The target is a HipA N-terminal subdomain 1 domain-containing protein from Gammaproteobacteria.

Target sequence: MKGKYTKIIYEFCQKEGIDIPIGFGRNSASHLVVIRYDLERPKLIAKTFFKKEDLHYYISTYLMDLPRNGDGLIPAKVVDFKENLSYQVLESGALVLL

Starting minibinder sequence: GEGLGLEIELSVSPNRDPSRVSRVLRRIARSILRTAREEGDNSQEPILLILALAAFAEQLPGDGDQEEINELYNAAEELMRQQ

All structures and binding changes here are computational predictions, and none has been measured.

The first design carries E39L. In the starting binder, which serves as the baseline, E39 of helix 1 lies against the target's K4 and forms a salt bridge with it. Predicted affinity is retained. Leucine gives up the charge pair but still touches K4, suggesting that this salt bridge is dispensable. The baseline is unchanged.

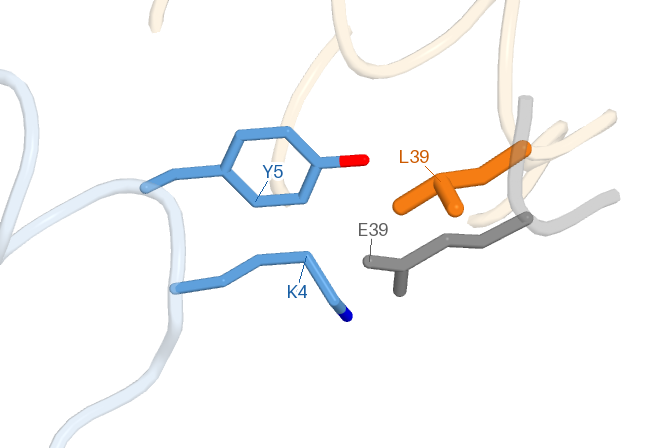
E39L is shown near the target's K4 and Y5, with the old side chain gray, the new one orange and target residues blue. Throughout, dashed lines are the polar contacts of just the one model drawn; the text goes by what most predictions agree on, which may be fewer bonds.

The next design combines F56W and R81L. F56, in helix 2, rests against the target's P42, K43 and L44, while R81 in helix 3 only grazes its N84. For predicted binding, the pair is detrimental and is dropped. The complex cannot be modelled reliably. Tryptophan may be too bulky for the site, but its effect cannot be separated from that of R81L.

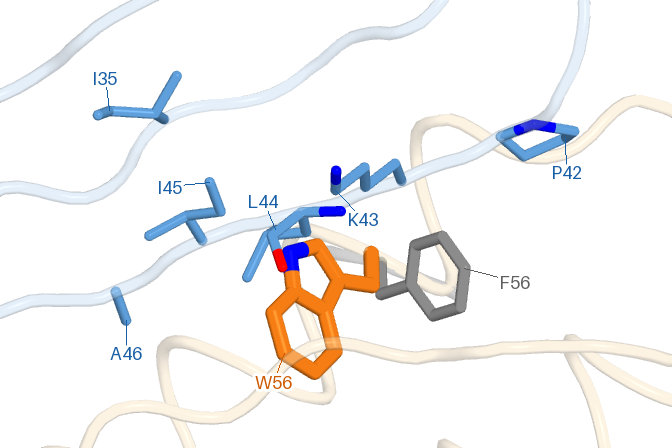
F56W is shown with the target's I35 and P42 through A46.

D41K and Y73R come together. The binder's loop residue D41 forms a salt bridge with the target's K4 and both touches and hydrogen-bonds to its Y5; Y73, in helix 3, has no lasting contact. This form is predicted to perform better and becomes the baseline. K41 makes no persistent contact, and R73 only brushes the target's N84. Elsewhere, the binder's I8 gains contact with the target's I20 and A46. The mutated residues' own contacts do not explain the gain, and neither can be credited alone.

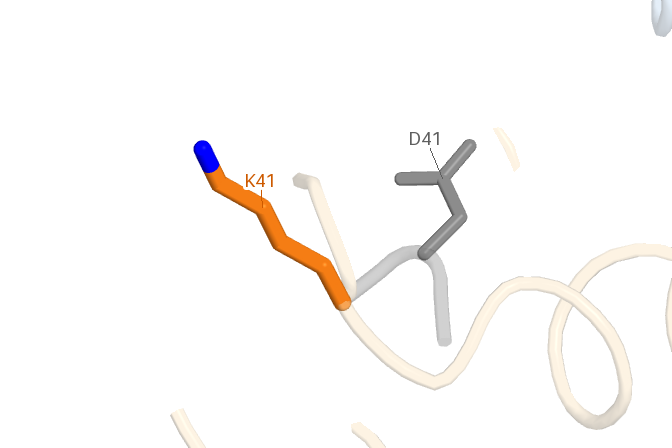
D41K is shown with no target residue close enough to draw.

P18D alters a helix 1 residue that has no stable contact with the target. In the prediction, the mutant looks like a step backward and is discarded. Aspartate makes no steady contact either, but the binder's G5 loses its backbone hydrogen bond to the target's G25, and other contacts shift. The effect seems indirect, perhaps reflecting the loss of proline's rigidity.

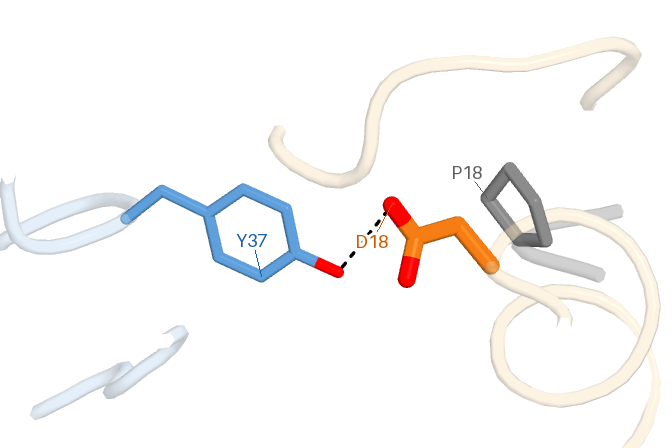
P18D is shown with the target's Y37.

Another design joins E9Y, P14Q and P46V. E9, on the binder's strand, bonds through its backbone to the target's P21, touches I45 and forms a salt bridge with K43. The loop residue P14 meets the target's R41 and P42, and P46 in helix 2 meets its Y5. The computed result is much poorer binding, so the baseline stands. No dependable arrangement emerges. The missing charge pair or either missing proline could be responsible.

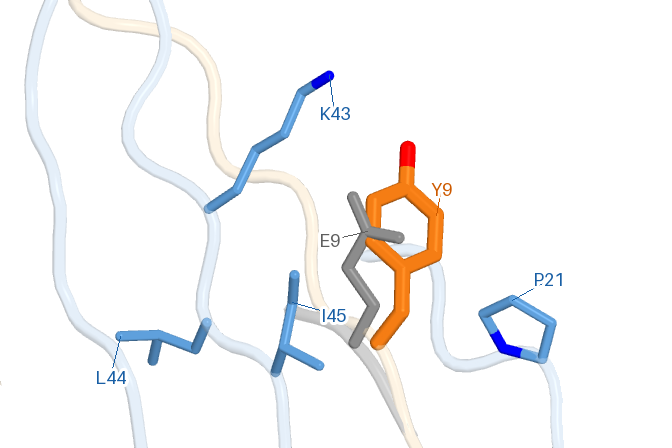
E9Y is shown with the target's P21, K43, L44 and I45.

I8M changes a strand residue that nestles against the target's I20, I22 and A46 and shares a backbone hydrogen bond with A46. Predicted affinity improves, and the mutation enters the baseline. Methionine keeps that bond and both isoleucine contacts, though it no longer leans on A46. Its flexible, unbranched chain may fit this hydrophobic patch more comfortably. Farther away, the binder's E77 gains a hydrogen bond to the target's N84.

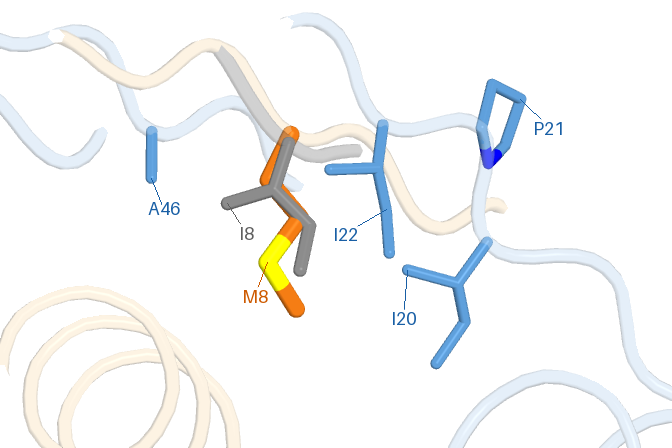
I8M is shown with the target's I20, P21, I22 and A46.

P61L replaces a loop proline that only skims the target's R36. For modelled binding, the mutation is neutral and is not kept. Leucine finds no lasting partner, and the binder's Q59 loses some contact with R36. This peripheral position appears to contribute little.

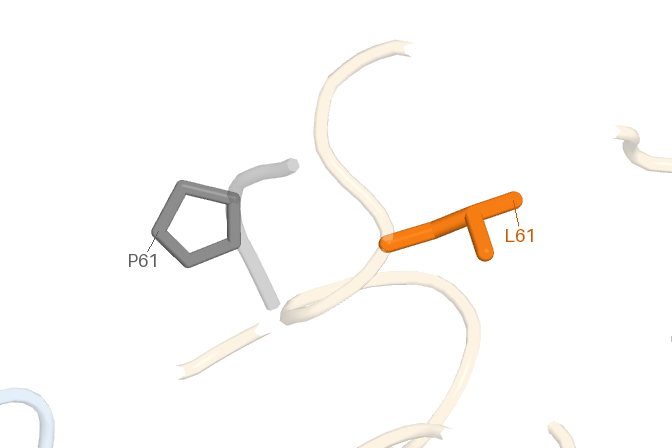
P61L is shown with no target residue within drawing range.

The next design carries L4V, L25K and A52I. L4, in the loop before the strand, touches the target's F24. L25 in helix 1 lightly contacts the target's I20, and A52 in helix 2 grazes its L32 and A46. This form is predicted to perform far worse than the baseline and is set aside. Its placement on the target is uncertain. A charge at 25 or extra bulk at 52 might disturb the binder's core or the interface, but neither is tested alone.

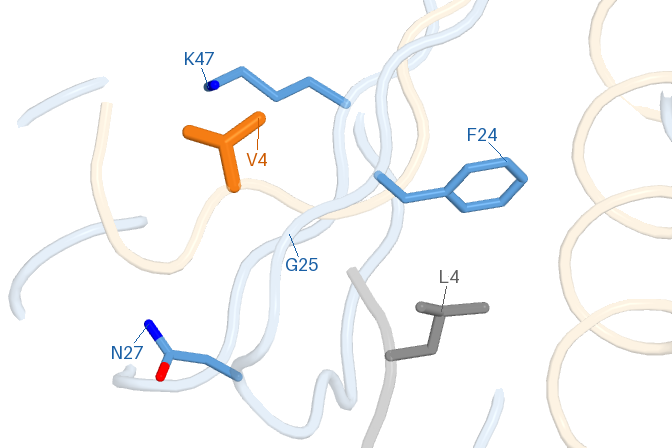
L4V is shown with the target's F24, G25, N27 and K47.

I32Y, E39K and F56Y are made together. I32 of helix 1 sits against the target's Y5, I8 and I9; E39 pairs with its K4 and hydrogen-bonds to Y5; F56 covers its V34, L44, I45 and A46. The mutant looks like a large step backward in the prediction, and the baseline stays. No reliable complex is obtained. Plausibly, the tyrosine hydroxyls suit these hydrophobic surfaces poorly, or the new lysine repels the target's K4.

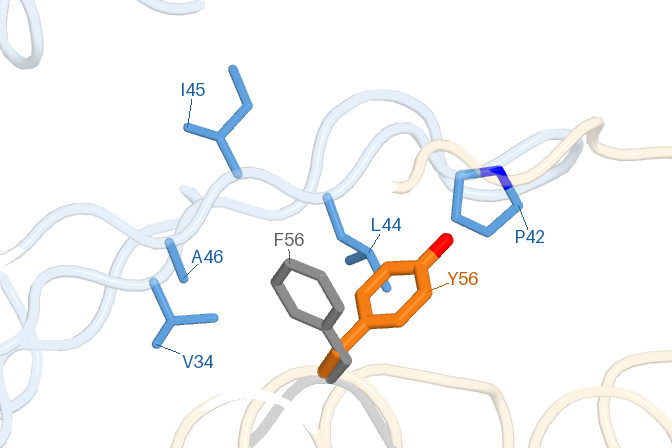
F56Y is shown with the target's V34, P42, L44, I45 and A46.

L4A, R16K and Q59E form the next design. L4 touches the target's F24, the loop residue R16 hydrogen-bonds to the backbone of its E16, and Q59 in helix 2 contacts its R36, partly through a backbone hydrogen bond. The computed result is improved binding, and all three mutations join the baseline. A4 only brushes the target, while K16 keeps its hydrogen bond and touches the target's G17. E59 retains the bond to R36, reaches the target's L44 and forms a salt bridge with its K77. That charge pair is an appealing explanation, although this design does not isolate it.

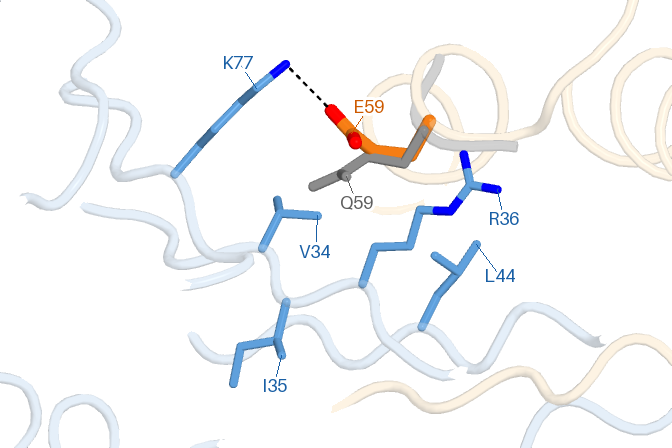
Q59E is shown with the target's V34, I35, R36, L44 and K77.

A4V enlarges the alanine that lightly touches the target's G25, R26 and K47. Predicted affinity stays at the baseline level, and alanine remains. Valine adds a backbone hydrogen bond to the target's R26 and contact with its F49, without evident benefit. Its tolerance here suggests that L25K or A52I caused the earlier loss alongside L4V, though the background differs.

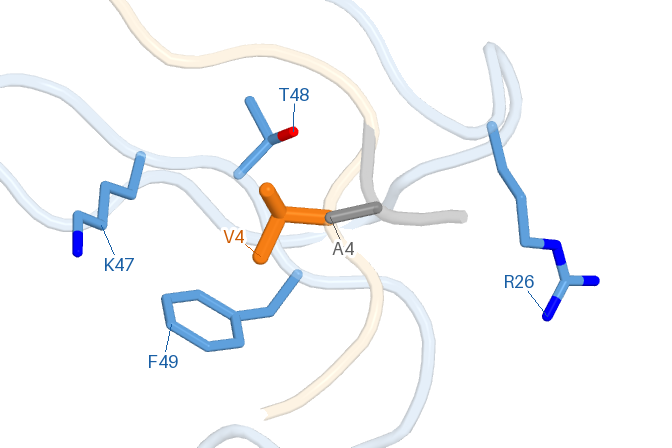
A4V is shown with the target's R26, K47, T48 and F49.

S11T alters a strand residue in glancing contact with the target's P42 and K43. For predicted binding, the mutation is neutral and is left out. Threonine also skims the target's D19 and R41, but its extra methyl group apparently finds nothing substantial to fill.

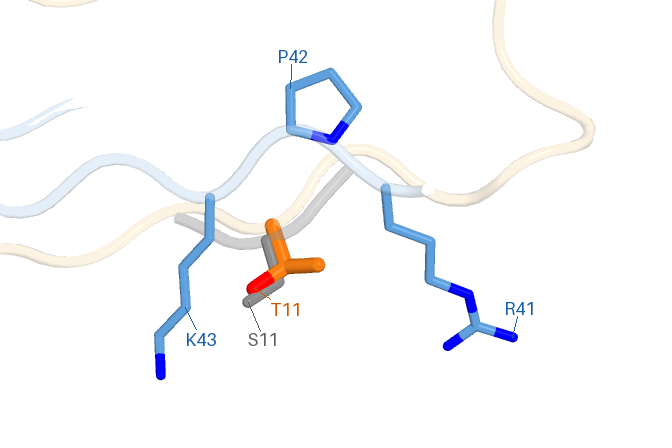
S11T is shown with the target's R41, P42 and K43.

K16R is paired with V24T. The binder's K16 hydrogen-bonds to the backbone of the target's E16 and touches G17, while V24 in helix 1 rests on that same E16. This form is predicted to perform on a par with the baseline, which stands. Arginine adds a hydrogen bond to the G17 backbone, and threonine preserves valine's contact. Either basic residue seems to serve at 16, and threonine probably fits at 24 because it matches valine's shape.

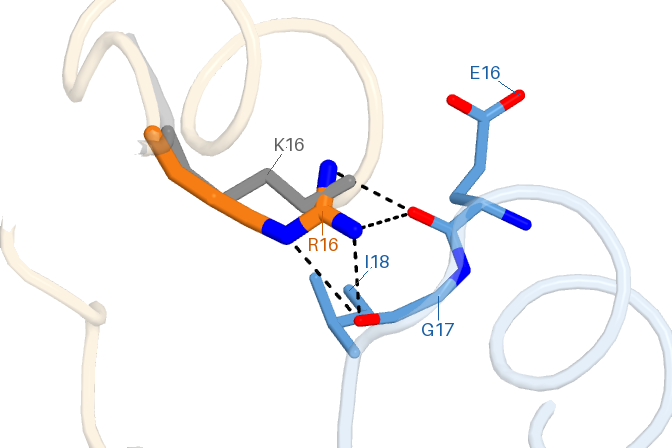
K16R is shown with the target's E16, G17 and I18.

V24W and L25W change neighbors in helix 1, where V24 meets the target's E16 and L25 grazes its I20. In the model, the mutant looks like a major step backward and is dropped. W24 spreads across the target's F12, E16 and I18, and W25 reaches its P21, while the binder's L49 loses the target's I22. The large rings may wedge the helices out of position, so that added contact comes at the expense of fit.

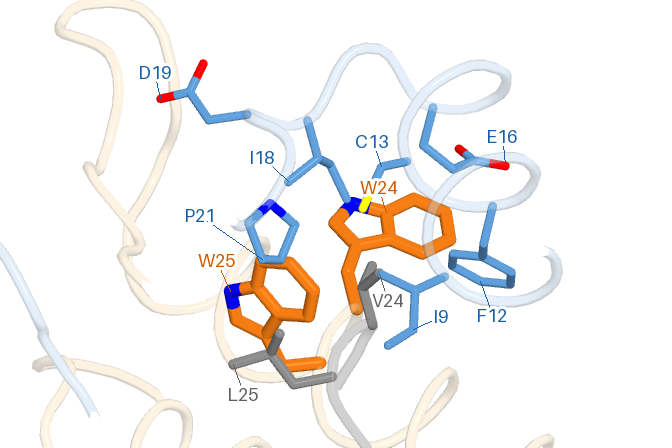
V24W and L25W are shown with the target's I9, F12, C13, E16, I18, D19 and P21.

The next design combines G5S, K16R and F56M. G5, just before the strand, bonds to the backbone of the target's G25; K16 engages its E16 and G17; F56 lies over its L44, I45 and A46. Computed binding is essentially unaffected, and the baseline is kept. Serine adds hydrogen bonds to the target's S28 and T48, and arginine extends to its I18. Methionine holds L44 and A46 but loses I45. A flexible hydrophobic residue thus seems acceptable at 56, although gains and losses may cancel.

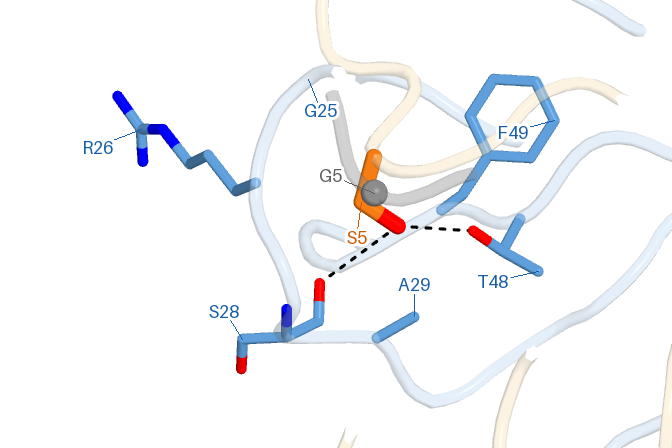
G5S is shown with the target's G25, R26, S28, A29, T48 and F49.

E59T replaces the glutamate that bonds to the target's R36, touches L44 and pairs with K77. Predicted affinity is diminished, so glutamate stays. Threonine keeps the L44 contact but loses both the hydrogen bond and the salt bridge. This single mutation supports the inference that a long, acidic side chain suits the site, and that Q59E contributed to the earlier gain.

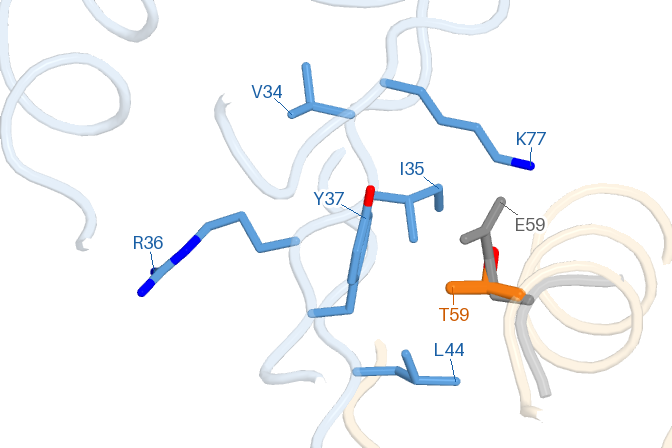
E59T is shown with the target's V34 through Y37, L44 and K77.

G3M, P46F and E77K come together. The loop residue G3 has no steady partner, P46 rests against the target's Y5, and E77 in helix 3 brushes its N84. For predicted binding, the combination is strongly detrimental and is discarded. The model finds no convincing way to seat the binder. Proline may help shape helix 2 beside Y5, which would also fit the result with P46V, but both replacements were accompanied by other mutations.

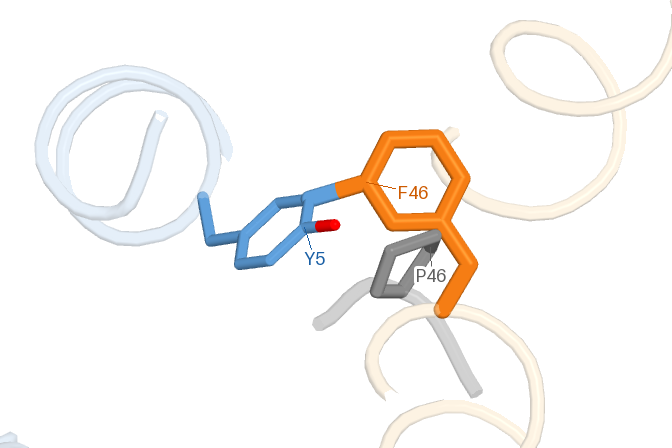
P46F is shown with the target's Y5.

Another design carries A36I, E45M and F56V. A36 in helix 1 touches the target's Y5, E45 in helix 2 lies against its Y5 and F24, and F56 covers its L44, I45 and A46. This form is predicted to perform far worse, leaving the baseline in place. Its contacts cannot be assigned with confidence. Isoleucine may crowd Y5, or valine may lack the reach of phenylalanine and methionine; the cause is unresolved.

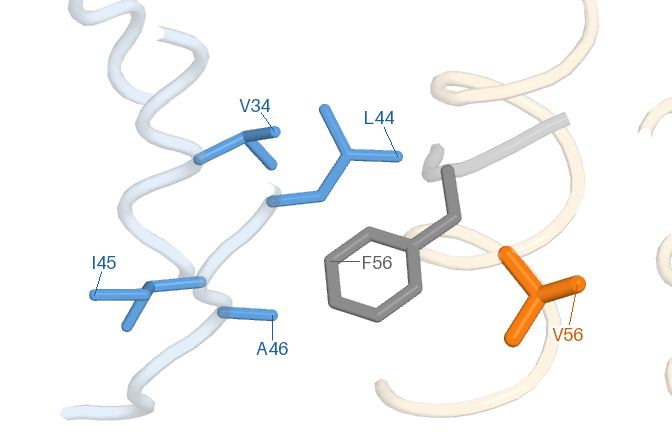
F56V is shown with the target's V34, L44, I45 and A46.

L6E is paired with A52F. L6, on the strand, sits against the target's F24 and T48 and hydrogen-bonds to T48 through its backbone; A52 lightly touches the target's L32 and A46. The mutant looks like a severe step backward in the prediction and is not kept. E6 preserves the T48 bonds but loses the hydrophobic contacts, while F52 presses against the target's F24, L32 and A46. The binder's G5, E7 and E9 lose their backbone bonds to the target's G25, G23 and P21. A charge on a nonpolar surface, added bulk at 52, or both may pry the strands apart.

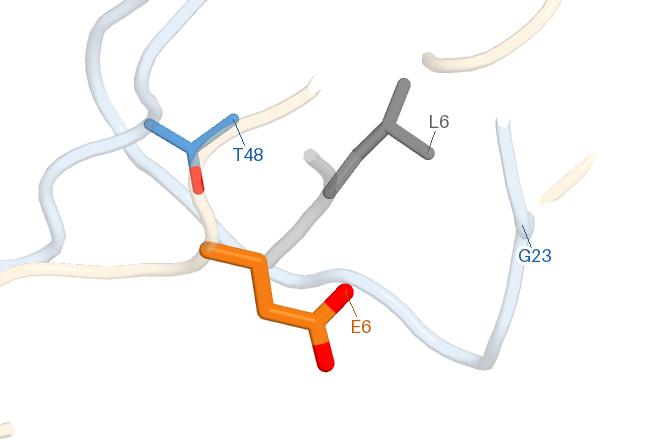
L6E is shown with the target's G23 and T48.

The best design carries L4A, I8M, R16K, D41K, Q59E and Y73R. It has a confidently modelled interface and is predicted to bind far better than the starting binder.

Final sequence: GEGAGLEMELSVSPNKDPSRVSRVLRRIARSILRTAREEGKNSQEPILLILALAAFAEELPGDGDQEEINELRNAAEELMRQQ

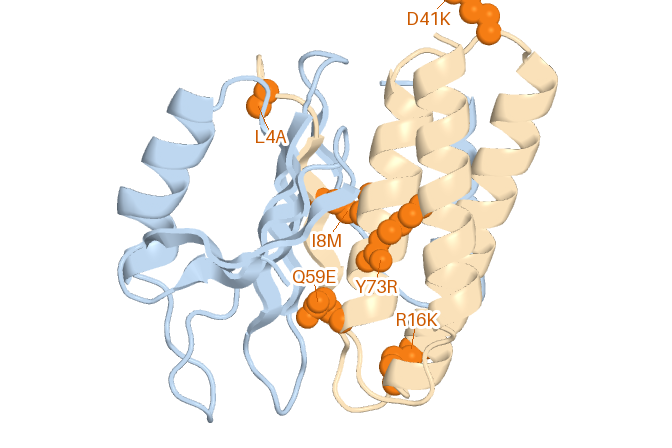
The final complex shows the target in pale blue, the binder in pale orange and side chains that differ from the start as orange spheres.

The predictions favor a binder whose residues 5 to 10 hydrogen-bond through the backbone to the target's P21 to G25 on one side and L44 to T48 on the other. Hydrophobic side chains at 6, 8 and 10 accompany this pairing, with methionine preferred over isoleucine at 8, while E7 and E9 meet the target's K47 and K43. The binder's I28, I32, A36, P46 and L49 cover the target helix around Y5, I9 and F12. Position 56 suits phenylalanine, and possibly methionine, over the target's L44 and A46, and position 59 favors glutamate facing its K77.

The model tolerates the modest changes tried at binder positions 4, 11, 16 and 61, as well as leucine at 39. It appears to disfavor charge at 6 or 25, large side chains at 24, 25 or 52, and replacement of P46, although these warnings rest on combined mutations. Even P18, away from the interface, is predicted to do better than aspartate. Overall, the predictions favor preserving the strand pairing and a close hydrophobic fit over simply adding contacts.